Side-chain changes in an antibody Fv against a PemK-like protein

This site on a PemK-like protein poses a problem of mixed chemistry. Along its strands, lysine, arginine and glutamate lie beside leucine, valine and cysteine, with loops and short helices around them. An antibody has to cover the nonpolar groups while leaving nearby charges and backbone atoms with water or a suitable partner. All structures and outcomes here came from computer prediction, and none was tested experimentally.

Target sequence: MIKGKVVLLPFPFDDLSVAKVRPAVCLTEPIGSYNHVVLAFITSQIPPDILETDFVLDARRADFTLTGLKVSSALRLHRLMTVTTSLIRCELGELSSSMKEEVDKRLRNLFEL

Starting Fv: VH: EVQLLESGGGLVQPGGSLRLSCAASGFTVSDYRMSWVRQAPGKGLEWVSAIFGSDGSTYYADSVKGRFTISRDNSKNTLYLQMNSLRAEDTAVYYCAKQQYFIDYWGQGTLVTVSS VL: DIQMTQSPSSLSASVGDRVTITCRASQSKNFVVNWYQQKPGKAPKLLIYADDELESGVPSRFSGSGSGTDFTLTISSLQPEDFATYYCQQDNFSNIYTFGQGTKVEIK

The two are predicted to dock like this:
């Protein structure tokens, strides 16, 4: 199962020129014959204006270490991307069950479901 | 302070079995990806096995798959490696390793010698 | 499994020399490369992670580079304390790790 994994992948941001890998959460299992996965981005640059759909992965949480992340980060659930699994470089860790519940709640809110 | 203390190494005959232990302190074993990495005398590093976080998923190198079993006892904060059907090429120092992002702490190692 | 072929197997260099160690992967996708230093009788120490990121506390004379199948560790100005064996290691999406064979660096 890939859903809930914290992974590293090259992220084509503003200029599509990617020199470094960045963390993200897999939101789905692989889809279709091209193994597409929906991801949400993780940033260590926590925004000053946290959105209702952001989930802060605080390093002080007891379950933070399961993510494999080094520092407190924000999971930005409005920043979604679909990629083929061949773009994923490696796995860092995973979301805890409690984090997955928070993500589910925020995704339902995002999509008004 | 993080500490990893391997034990259980020794001399064993080919085809025999041995269980390695890694007692951890300063952190909770089930919170981190934990690995065994080995190094044959005078040789390089070879990753052997890992066990992941709260779900306990396990992974093995092809060279040991089916013969070695990684496990943990959370009440004792201890990682184990059960080694069965040992071969001469399994002779090595076995390191226990803790991973956050990538491996950040290693134990001192315990020597396993497989010889007639 | 992704095989990592490291070269050279050993080298001798003088203090101040630029040293380059190369690692070639058997495939071009779904892994990152980490670099470790190991001194005799000691456990390995992480130097470079995720291809080119310098680990905290590691001197800036160490750098990593590479893409696809070819990866390089560079020591820009070799110091006496850099006598060690260096290993590349792939960390992949299938959670199977492999190390290169190692490069022993000897200071003249």
């Amino acid at each position: 199962m890939i859903k809930g994994k914290v992974v590293l992948l090259p992220f084509p941001f503003d200029d599509l020129s990617v020199a470094k890998v960045r963390p993200a959460v897999c939101l789905t299992e692989p889809i279709g014959s091209y193994n597409h996965v929906v991801l949400a981005f993780i940033t260590s640059q926590i925004p000053p204006d946290i959105l209702e759909t952001d989930f802060v992965l605080d390093a002080r949480r007891a379950d933070f270490t399961l993510t494999g992340l080094k520092v407190s980060s924000a999971l930005r659930l409005h920043r979604l991307m679909t990629v083929t699994t061949s773009l994923i470089r490696c796995e860092l860790g995973e979301l805890s069950s409690s984090m997955k519940e928070e993500v589910d709640k925020r995704l339902r809110n995002l999509f008004e479901l | 302070e993080v500490q990893l203390l391997e034990s259980g190494g020794g001399l064993v005959q080919p085809g025999g079995s041995l269980r390695l232990s890694c007692a951890a302190s300063g952190f909770t074993v089930s919170d981190y990806r934990m690995s065994w990495v080995r190094q044959a005398p005078g040789k390089g590093l070879e990753w052997v096995s890992a066990i992941f976080g709260s779900d306990g998923s396990t992974y093995y190198a092809d060279s040991v798959k089916g013969r070695f079993t990684i496990s943990r006892d959370n009440s004792k904060n201890t990682l184990y490696l059960q080694m069965n059907s040992l071969r001469a090429e399994d002779t090595a120092v076995y390191y226990c390793a803790k991973q956050q992002y990538f491996i950040d702490y290693w134990g001192q190692g315990t020597l396993v010698t497989v010889s007639s | 499994d992704i095989q990592m072929t490291q070269s050279p197997s050993s080298l001798s260099a003088s203090v101040g020399d630029r040293v380059t160690i190369t690692c070639r992967a058997s495939q071009s996708k779904n892994f990152v490369v980490n670099w470790y230093q190991q001194k005799p009788g000691k456990a390995p120490k992480l130097l470079i992670y995720a291809d080119d990121e310098l680990e905290s506390g590691v001197p800036s004379r160490f750098s990593g580079s590479g893409s696809g199948t070819d990866f390089t560790l560079t020591i820009s100005s070799l110091q006496p304390e850099d006598f060690a064996t260096y290993y590349c290691q792939q960390d992949n999406f299938s959670n199977i790790y492999t190390f290169g064979q190692g490069t022993k660096v000897e200071i003249k």

Residues are numbered sequentially along each chain, and those marked heavy or light belong to the antibody. At the start, heavy CDR-H3 lay against target L8, G68 to K70, C90 and L92, while light CDR-L1 and CDR-L3 met the stretch from target S86 to E91. Acidic residues in light CDR-L2 paired with target K20, K70 and R89. Each variant was built on the best design up to that point, called the working design, and compared with it.

1. Light K29L changed a CDR-L1 lysine that only grazed target S86. Applied to the working design, it was predicted to disfavor binding strongly. The complex could not be modelled reliably, and the change was dropped. So slight a contact does not explain the loss, though lysine may have suited the loop's shape or its exposure to water.

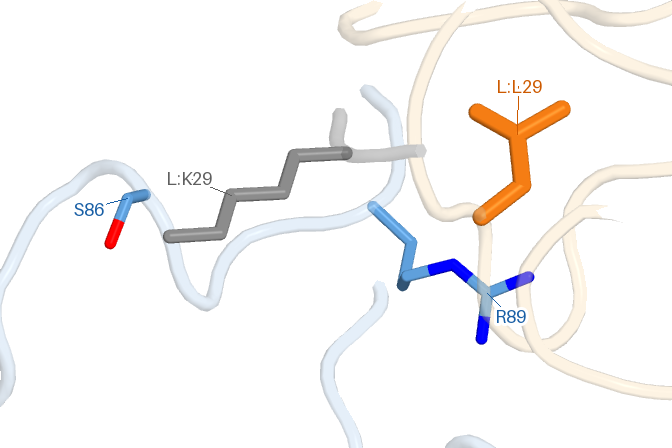
Light K29L near target S86 and R89, overlaid on the earlier design's pose, with the old side chain gray, the new one orange and target residues blue. Throughout, dashed lines are the polar contacts of just the one model drawn; only those that persist from model to model count as bonds in the text.

2. Light F93I changed a CDR-L3 phenylalanine that rested against target I2, I88, C90 and E91. In terms of predicted binding, this was an improvement, and the variant became the working design. Isoleucine kept to target I88 and C90, while heavy D31 came against target T65. A compact, branched side chain probably fitted this nonpolar patch more comfortably than the ring, despite touching less of it.

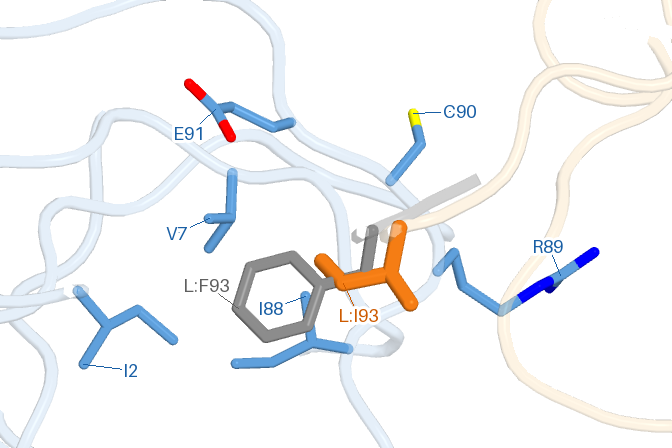
Light F93I among target I2, I88, C90 and E91.

3. Heavy S54N + light V32Y + light I93L altered a CDR-H2 serine hydrogen-bonded to target E94, a CDR-L1 valine against target R89 and C90, and the new isoleucine. Modelled binding was severely impaired, and the variant was discarded. No dependable placement emerged. Tyrosine may have been too bulky for the valine's space, but any of the changes could have been responsible.

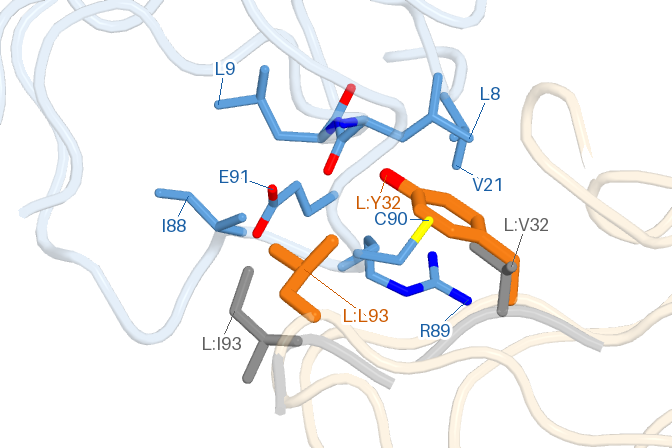
Light V32Y and I93L, overlaid on the earlier design's pose, near target L8, V21 and I88 to E91.

4. Heavy D31S shortened the CDR-H1 aspartate lying against target T65. Predicted affinity was similar to that of the working design, which stayed in place. Serine only brushed target T65 and L66, suggesting that neither the aspartate's charge nor its closer contact contributed much.

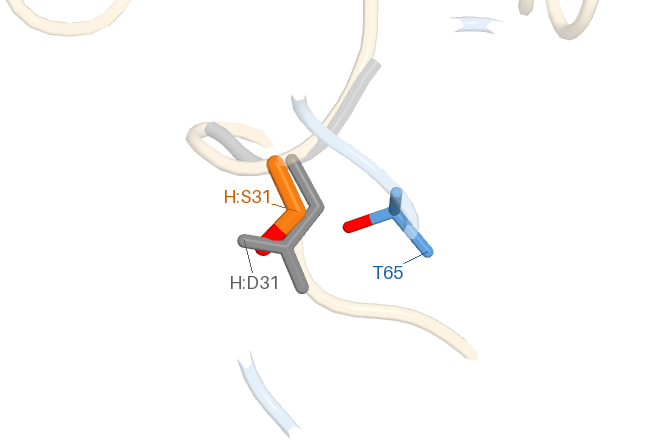
Heavy D31S beside target T65.

5. Heavy D31L + light F31W changed that same aspartate and a CDR-L1 phenylalanine whose backbone hydrogen-bonded to target R89. The computed result was a loss of binding, so neither change was kept. Leucine settled against target L66, while tryptophan lost the bonds to target R89. Light N30 lost its bond to target I88, although light I93 gained a backbone bond to target R89 and further light-chain contacts formed. The larger ring may have displaced CDR-L1, but its effect was not isolated.

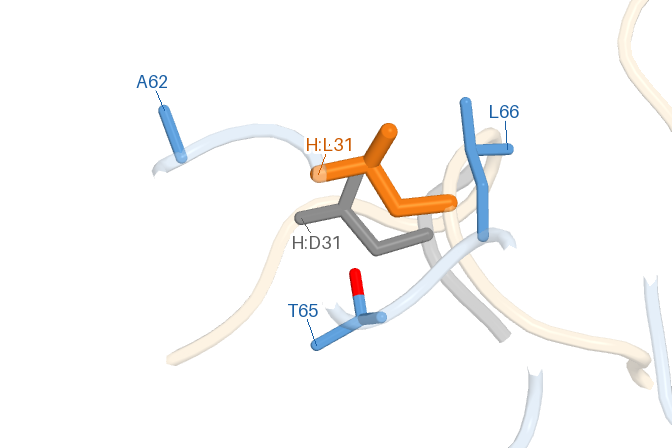
Heavy D31L near target A62, T65 and L66.

6. Heavy D31N + light F31Q + light N92M revisited those positions, which met target T65 and R89, and added a CDR-L3 asparagine at the fringe of target R89 and C90. The combination was predicted to disfavor binding sharply and was set aside. Heavy N31 hydrogen-bonded to target T65, and light M92 remained marginal. Light Q31 still bonded to target R89 but lost the backbone-to-backbone pairing, a possible contributor to the decline.

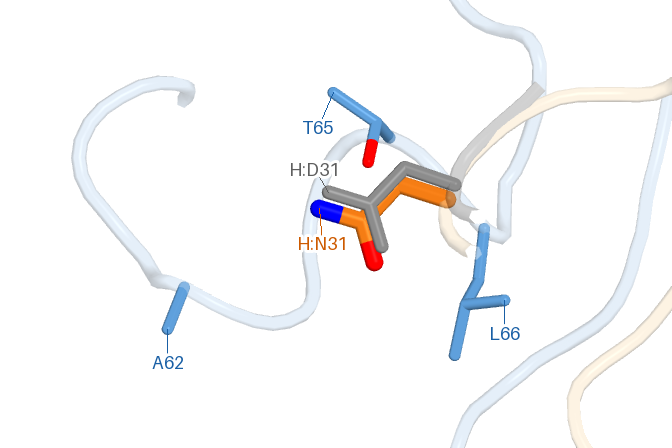
Heavy D31N near target A62, T65 and L66.

7. Light F31V + light V32I changed the CDR-L1 neighbors that bonded to target R89 and lay against target R89 and C90, respectively. For predicted binding, this was a step backward, and both were dropped. Isoleucine reached further, to target L8 and V21, but the backbone pairing at light 31 disappeared. So did the light N30 bond to target I88 and the heavy D31 contact with target T65. The added nonpolar contact apparently did not offset a poorer loop fit.

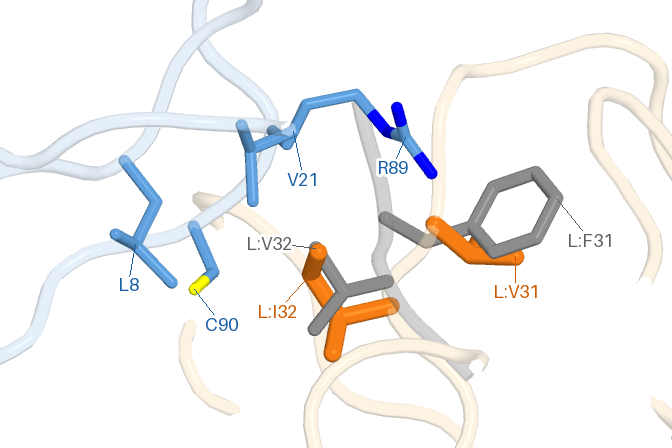
Light F31V and V32I beside target L8, V21, R89 and C90.

8. Light F31Y added a hydroxyl to the phenylalanine whose backbone paired with target R89. Binding was preserved in the prediction, and the working design kept phenylalanine. Tyrosine made the same backbone bonds, and its hydroxyl appeared to add nothing useful.

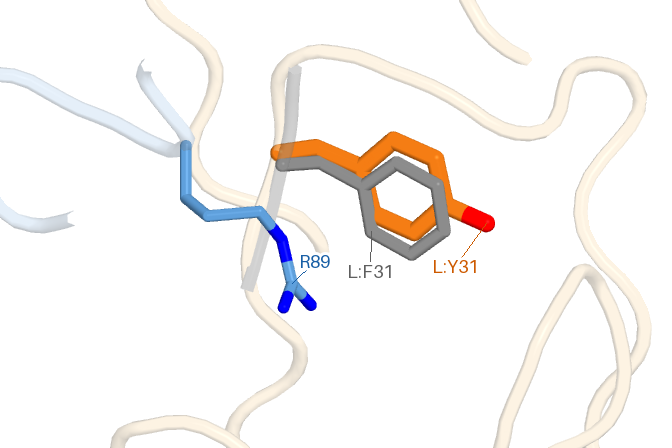
Light F31Y beside target R89.

9. Heavy F102E put an acid in place of the CDR-H3 ring that covered target L8 and C90. Predicted affinity was far lower, and the change was rejected. The model gave no trustworthy binding arrangement. Glutamate would remove nonpolar contact and bring a charge against a hydrophobic patch, where shedding its water would probably be costly.

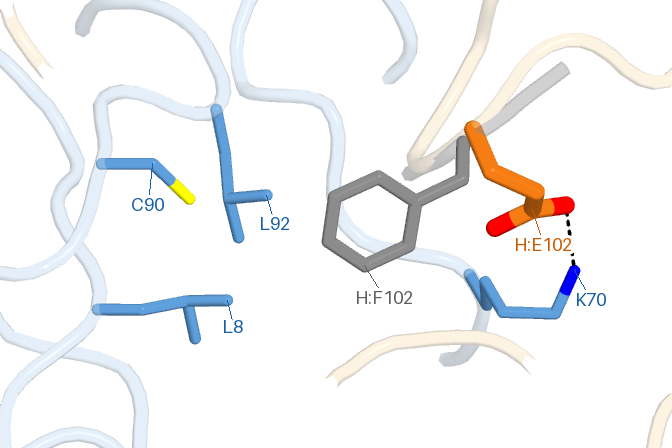
Heavy F102E among target L8, K70, C90 and L92.

10. Light F31L exchanged the aromatic residue bonded to target R89 for an aliphatic one. The modelled result was a loss of binding relative to the working design, so phenylalanine stayed. Leucine retained the same backbone bonds, so the contacts do not explain the difference. Since tyrosine was tolerated, a ring of about phenylalanine's size may help support this loop.

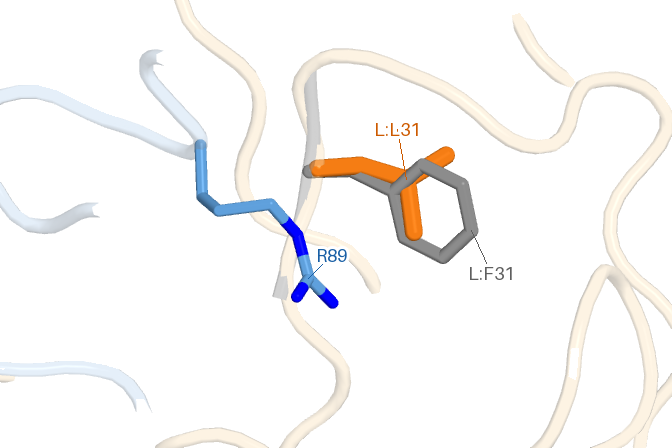
Light F31L beside target R89.

11. Light V32I + light N92D + light I93Y changed the valine against target R89 and C90, the asparagine skirting them, and the isoleucine against target I88 and C90. Together they were predicted to disfavor binding heavily, and none was retained. The antibody's position on the target was left uncertain. Restoring a ring at light 93 while enlarging light 32 may have crowded target C90, though the new charge could also have mattered.

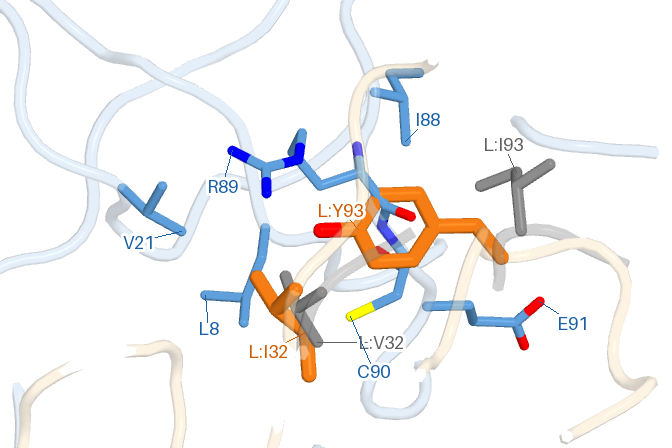
Light V32I and I93Y, overlaid on the earlier design's pose, near target L8, V21 and I88 to E91.

12. Heavy F52L + light N30D changed a CDR-H2 ring resting on target E91 and a CDR-L1 asparagine bonded to the backbone of target S86 and I88. In predicted binding, this was a large step backward, and the pair was discarded. Leucine made no lasting contact, and aspartate only skimmed target I88 and R89, although light I93 now reached target E91. Aspartate cannot donate hydrogen bonds to backbone carbonyls as asparagine can, but the lost ring contact may have counted too.

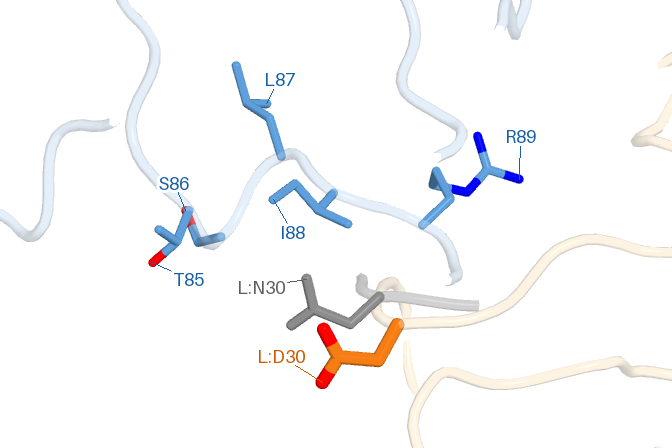
Light N30D beside target T85 to R89.

13. Heavy S30E + light V32T + light E55Q changed a CDR-H1 serine with no stable target contact, the valine against target R89 and C90, and a CDR-L2 glutamate paired with target K70. Computed binding was greatly impaired, leaving the working design unchanged. No convincing complex was obtained. Threonine would bring a hydroxyl to a nonpolar contact and glutamine would forfeit a salt bridge, but the effects could not be separated.

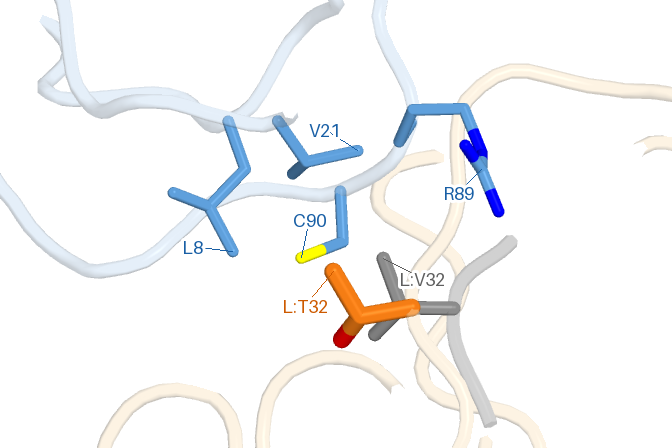
Light V32T, overlaid on the earlier design's pose, near target L8, V21, R89 and C90.

14. Heavy D31S + heavy S54E + light D91Q changed the aspartate against target T65, the serine bonded to target E94, and a CDR-L3 aspartate that grazed target R89 and C90. Predicted affinity was higher, and all three changes entered the working design. Heavy E54 reached target L66 and S96 and hydrogen-bonded to the side chain and backbone of target S97. It kept a backbone bond to target E94 despite their like charges. Heavy S31 bonded through its backbone to target T65, and light Q91 to the backbone of target E91, while heavy F102 left target L8. Because heavy D31S alone had been neutral, the longer polar side chains were the likelier contributors, though neither was tested alone.

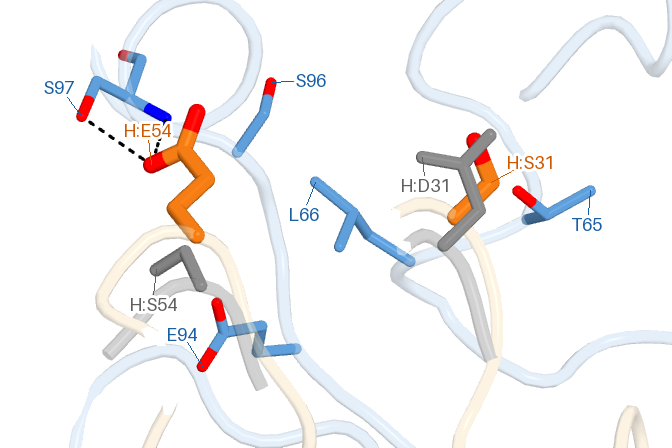
Heavy S54E and D31S near target T65, L66, E94, S96 and S97.

15. Heavy Q99K + light D52N changed a CDR-H3 glutamine without a persistent target contact and a CDR-L2 aspartate that had begun paired with target K20 but now only grazed target A19. The predicted result was a gain in binding, and this became the working design. Neither new residue touched the target consistently. Heavy Q100 met target T65 and heavy F102 returned to target L8, while the light E55 salt bridge to target K70 and the light Q91 bond were lost. The benefit was probably indirect, perhaps through loop positioning or a less negative overall charge.

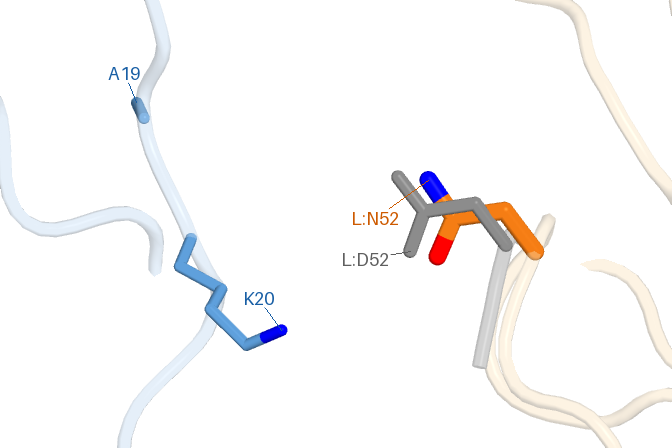
Light D52N near target A19 and K20.

16. Heavy Y101M + light N92V changed a CDR-H3 tyrosine, backbone-paired with target G68 and lying against target K70 and L92, and an asparagine at the edge of target R89 to E91. The pair was predicted to disfavor binding strongly and was not kept. Methionine retained the side-chain contacts but lost the backbone pairing, and valine stayed peripheral. Heavy Q100 and F102 left target T65 and L8, respectively. A heavy K99 bond to target L92 and a restored light E55 salt bridge did not compensate, suggesting that CDR-H3 sat less favorably.

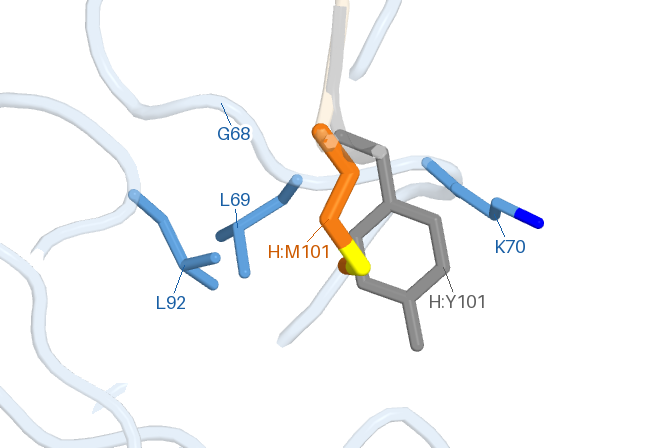
Heavy Y101M beside target G68, L69, K70 and L92.

17. Heavy S30L + heavy Y101T + light N95L changed a serine now grazing target L66, the same tyrosine against target G68, K70 and L92, and a CDR-L3 asparagine hydrogen-bonded to target E91. In modelled binding, this was a major step backward, and the variant was dropped. Heavy L30 remained marginal, and light L95 touched target E91 without bonding to it. Threonine bonded to target G68 through its side chain in place of the backbone pairing. The CDR-H3 neighbors shifted much as in the previous variant, implicating the lost tyrosine without proving it responsible.

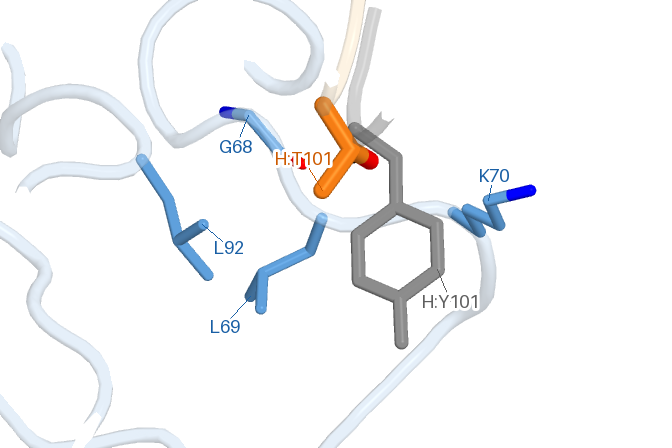
Heavy Y101T beside target G68, L69, K70 and L92.

18. Heavy Y32N + light N95K changed a CDR-H1 ring against target T65 and the asparagine bonded to target E91. Predicted binding was impaired, and the working design stood. Heavy N32 scarcely reached target T65, although heavy S31 gained a backbone bond to target L66. Lysine formed a salt bridge with target E91 but also approached target K5. That repulsion, the missing ring, or both may have outweighed the new bridge.

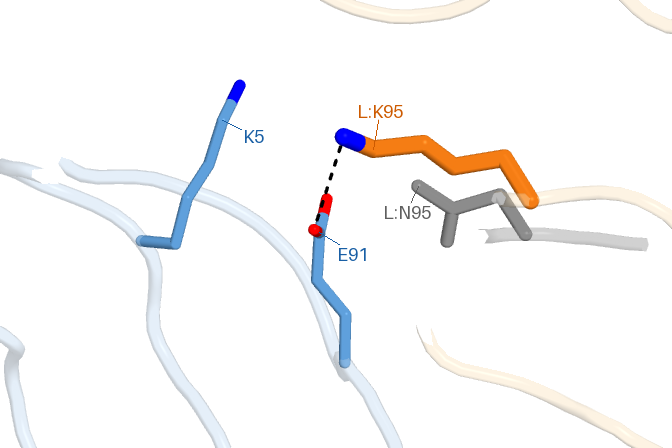
Light N95K near target K5 and E91.

The best design overall was variant 15, carrying heavy D31S + S54E + Q99K and light D52N + D91Q + F93I. It was predicted to bind far better than the starting Fv, and its interface was modelled with confidence.

Final Fv: VH: EVQLLESGGGLVQPGGSLRLSCAASGFTVSSYRMSWVRQAPGKGLEWVSAIFGEDGSTYYADSVKGRFTISRDNSKNTLYLQMNSLRAEDTAVYYCAKKQYFIDYWGQGTLVTVSS VL: DIQMTQSPSSLSASVGDRVTITCRASQSKNFVVNWYQQKPGKAPKLLIYADNELESGVPSRFSGSGSGTDFTLTISSLQPEDFATYYCQQQNISNIYTFGQGTKVEIK

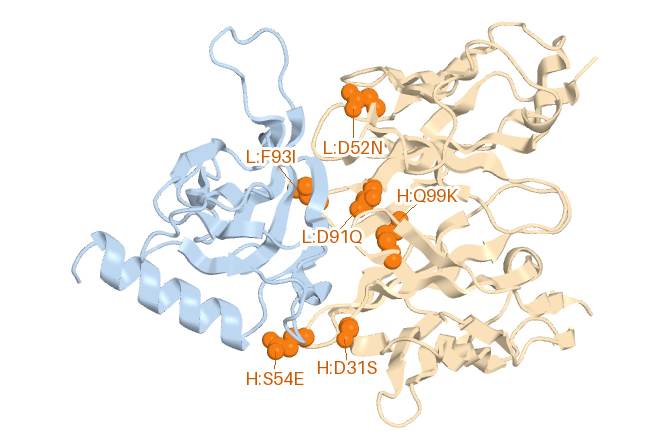
The whole final complex, with the target pale blue, the antibody pale orange and side chains that differ from the start shown as orange spheres.

For this target, the predictions favor nonpolar side chains of well-matched size at the center of the site: phenylalanine at heavy 102 over target L8 and L92, isoleucine at light 93 against target I88, and valine at light 32 against target R89 and C90. They also favor phenylalanine or tyrosine at light 31, whose backbone pairs with target R89. Evidence from combined changes supports keeping tyrosine at heavy 101, paired with target G68, and the rings at heavy 32 and 52, against target T65 and E91.

Around that center, the favored design placed polar groups within reach of specific partners. Heavy E54 met target S97, light N30 the backbone of target T85 and I88, and light N95 target E91, while light D51 and E53 formed salt bridges with target R89 and K20. The predictions argue against an acid at heavy 102 and against leucine at light 29 or 31. More tentatively, they discourage extra bulk at light 32, an acid at light 30 and a positive charge near target K5. Added contacts or salt bridges were no guarantee of a predicted gain, particularly when backbone pairing with the target was lost.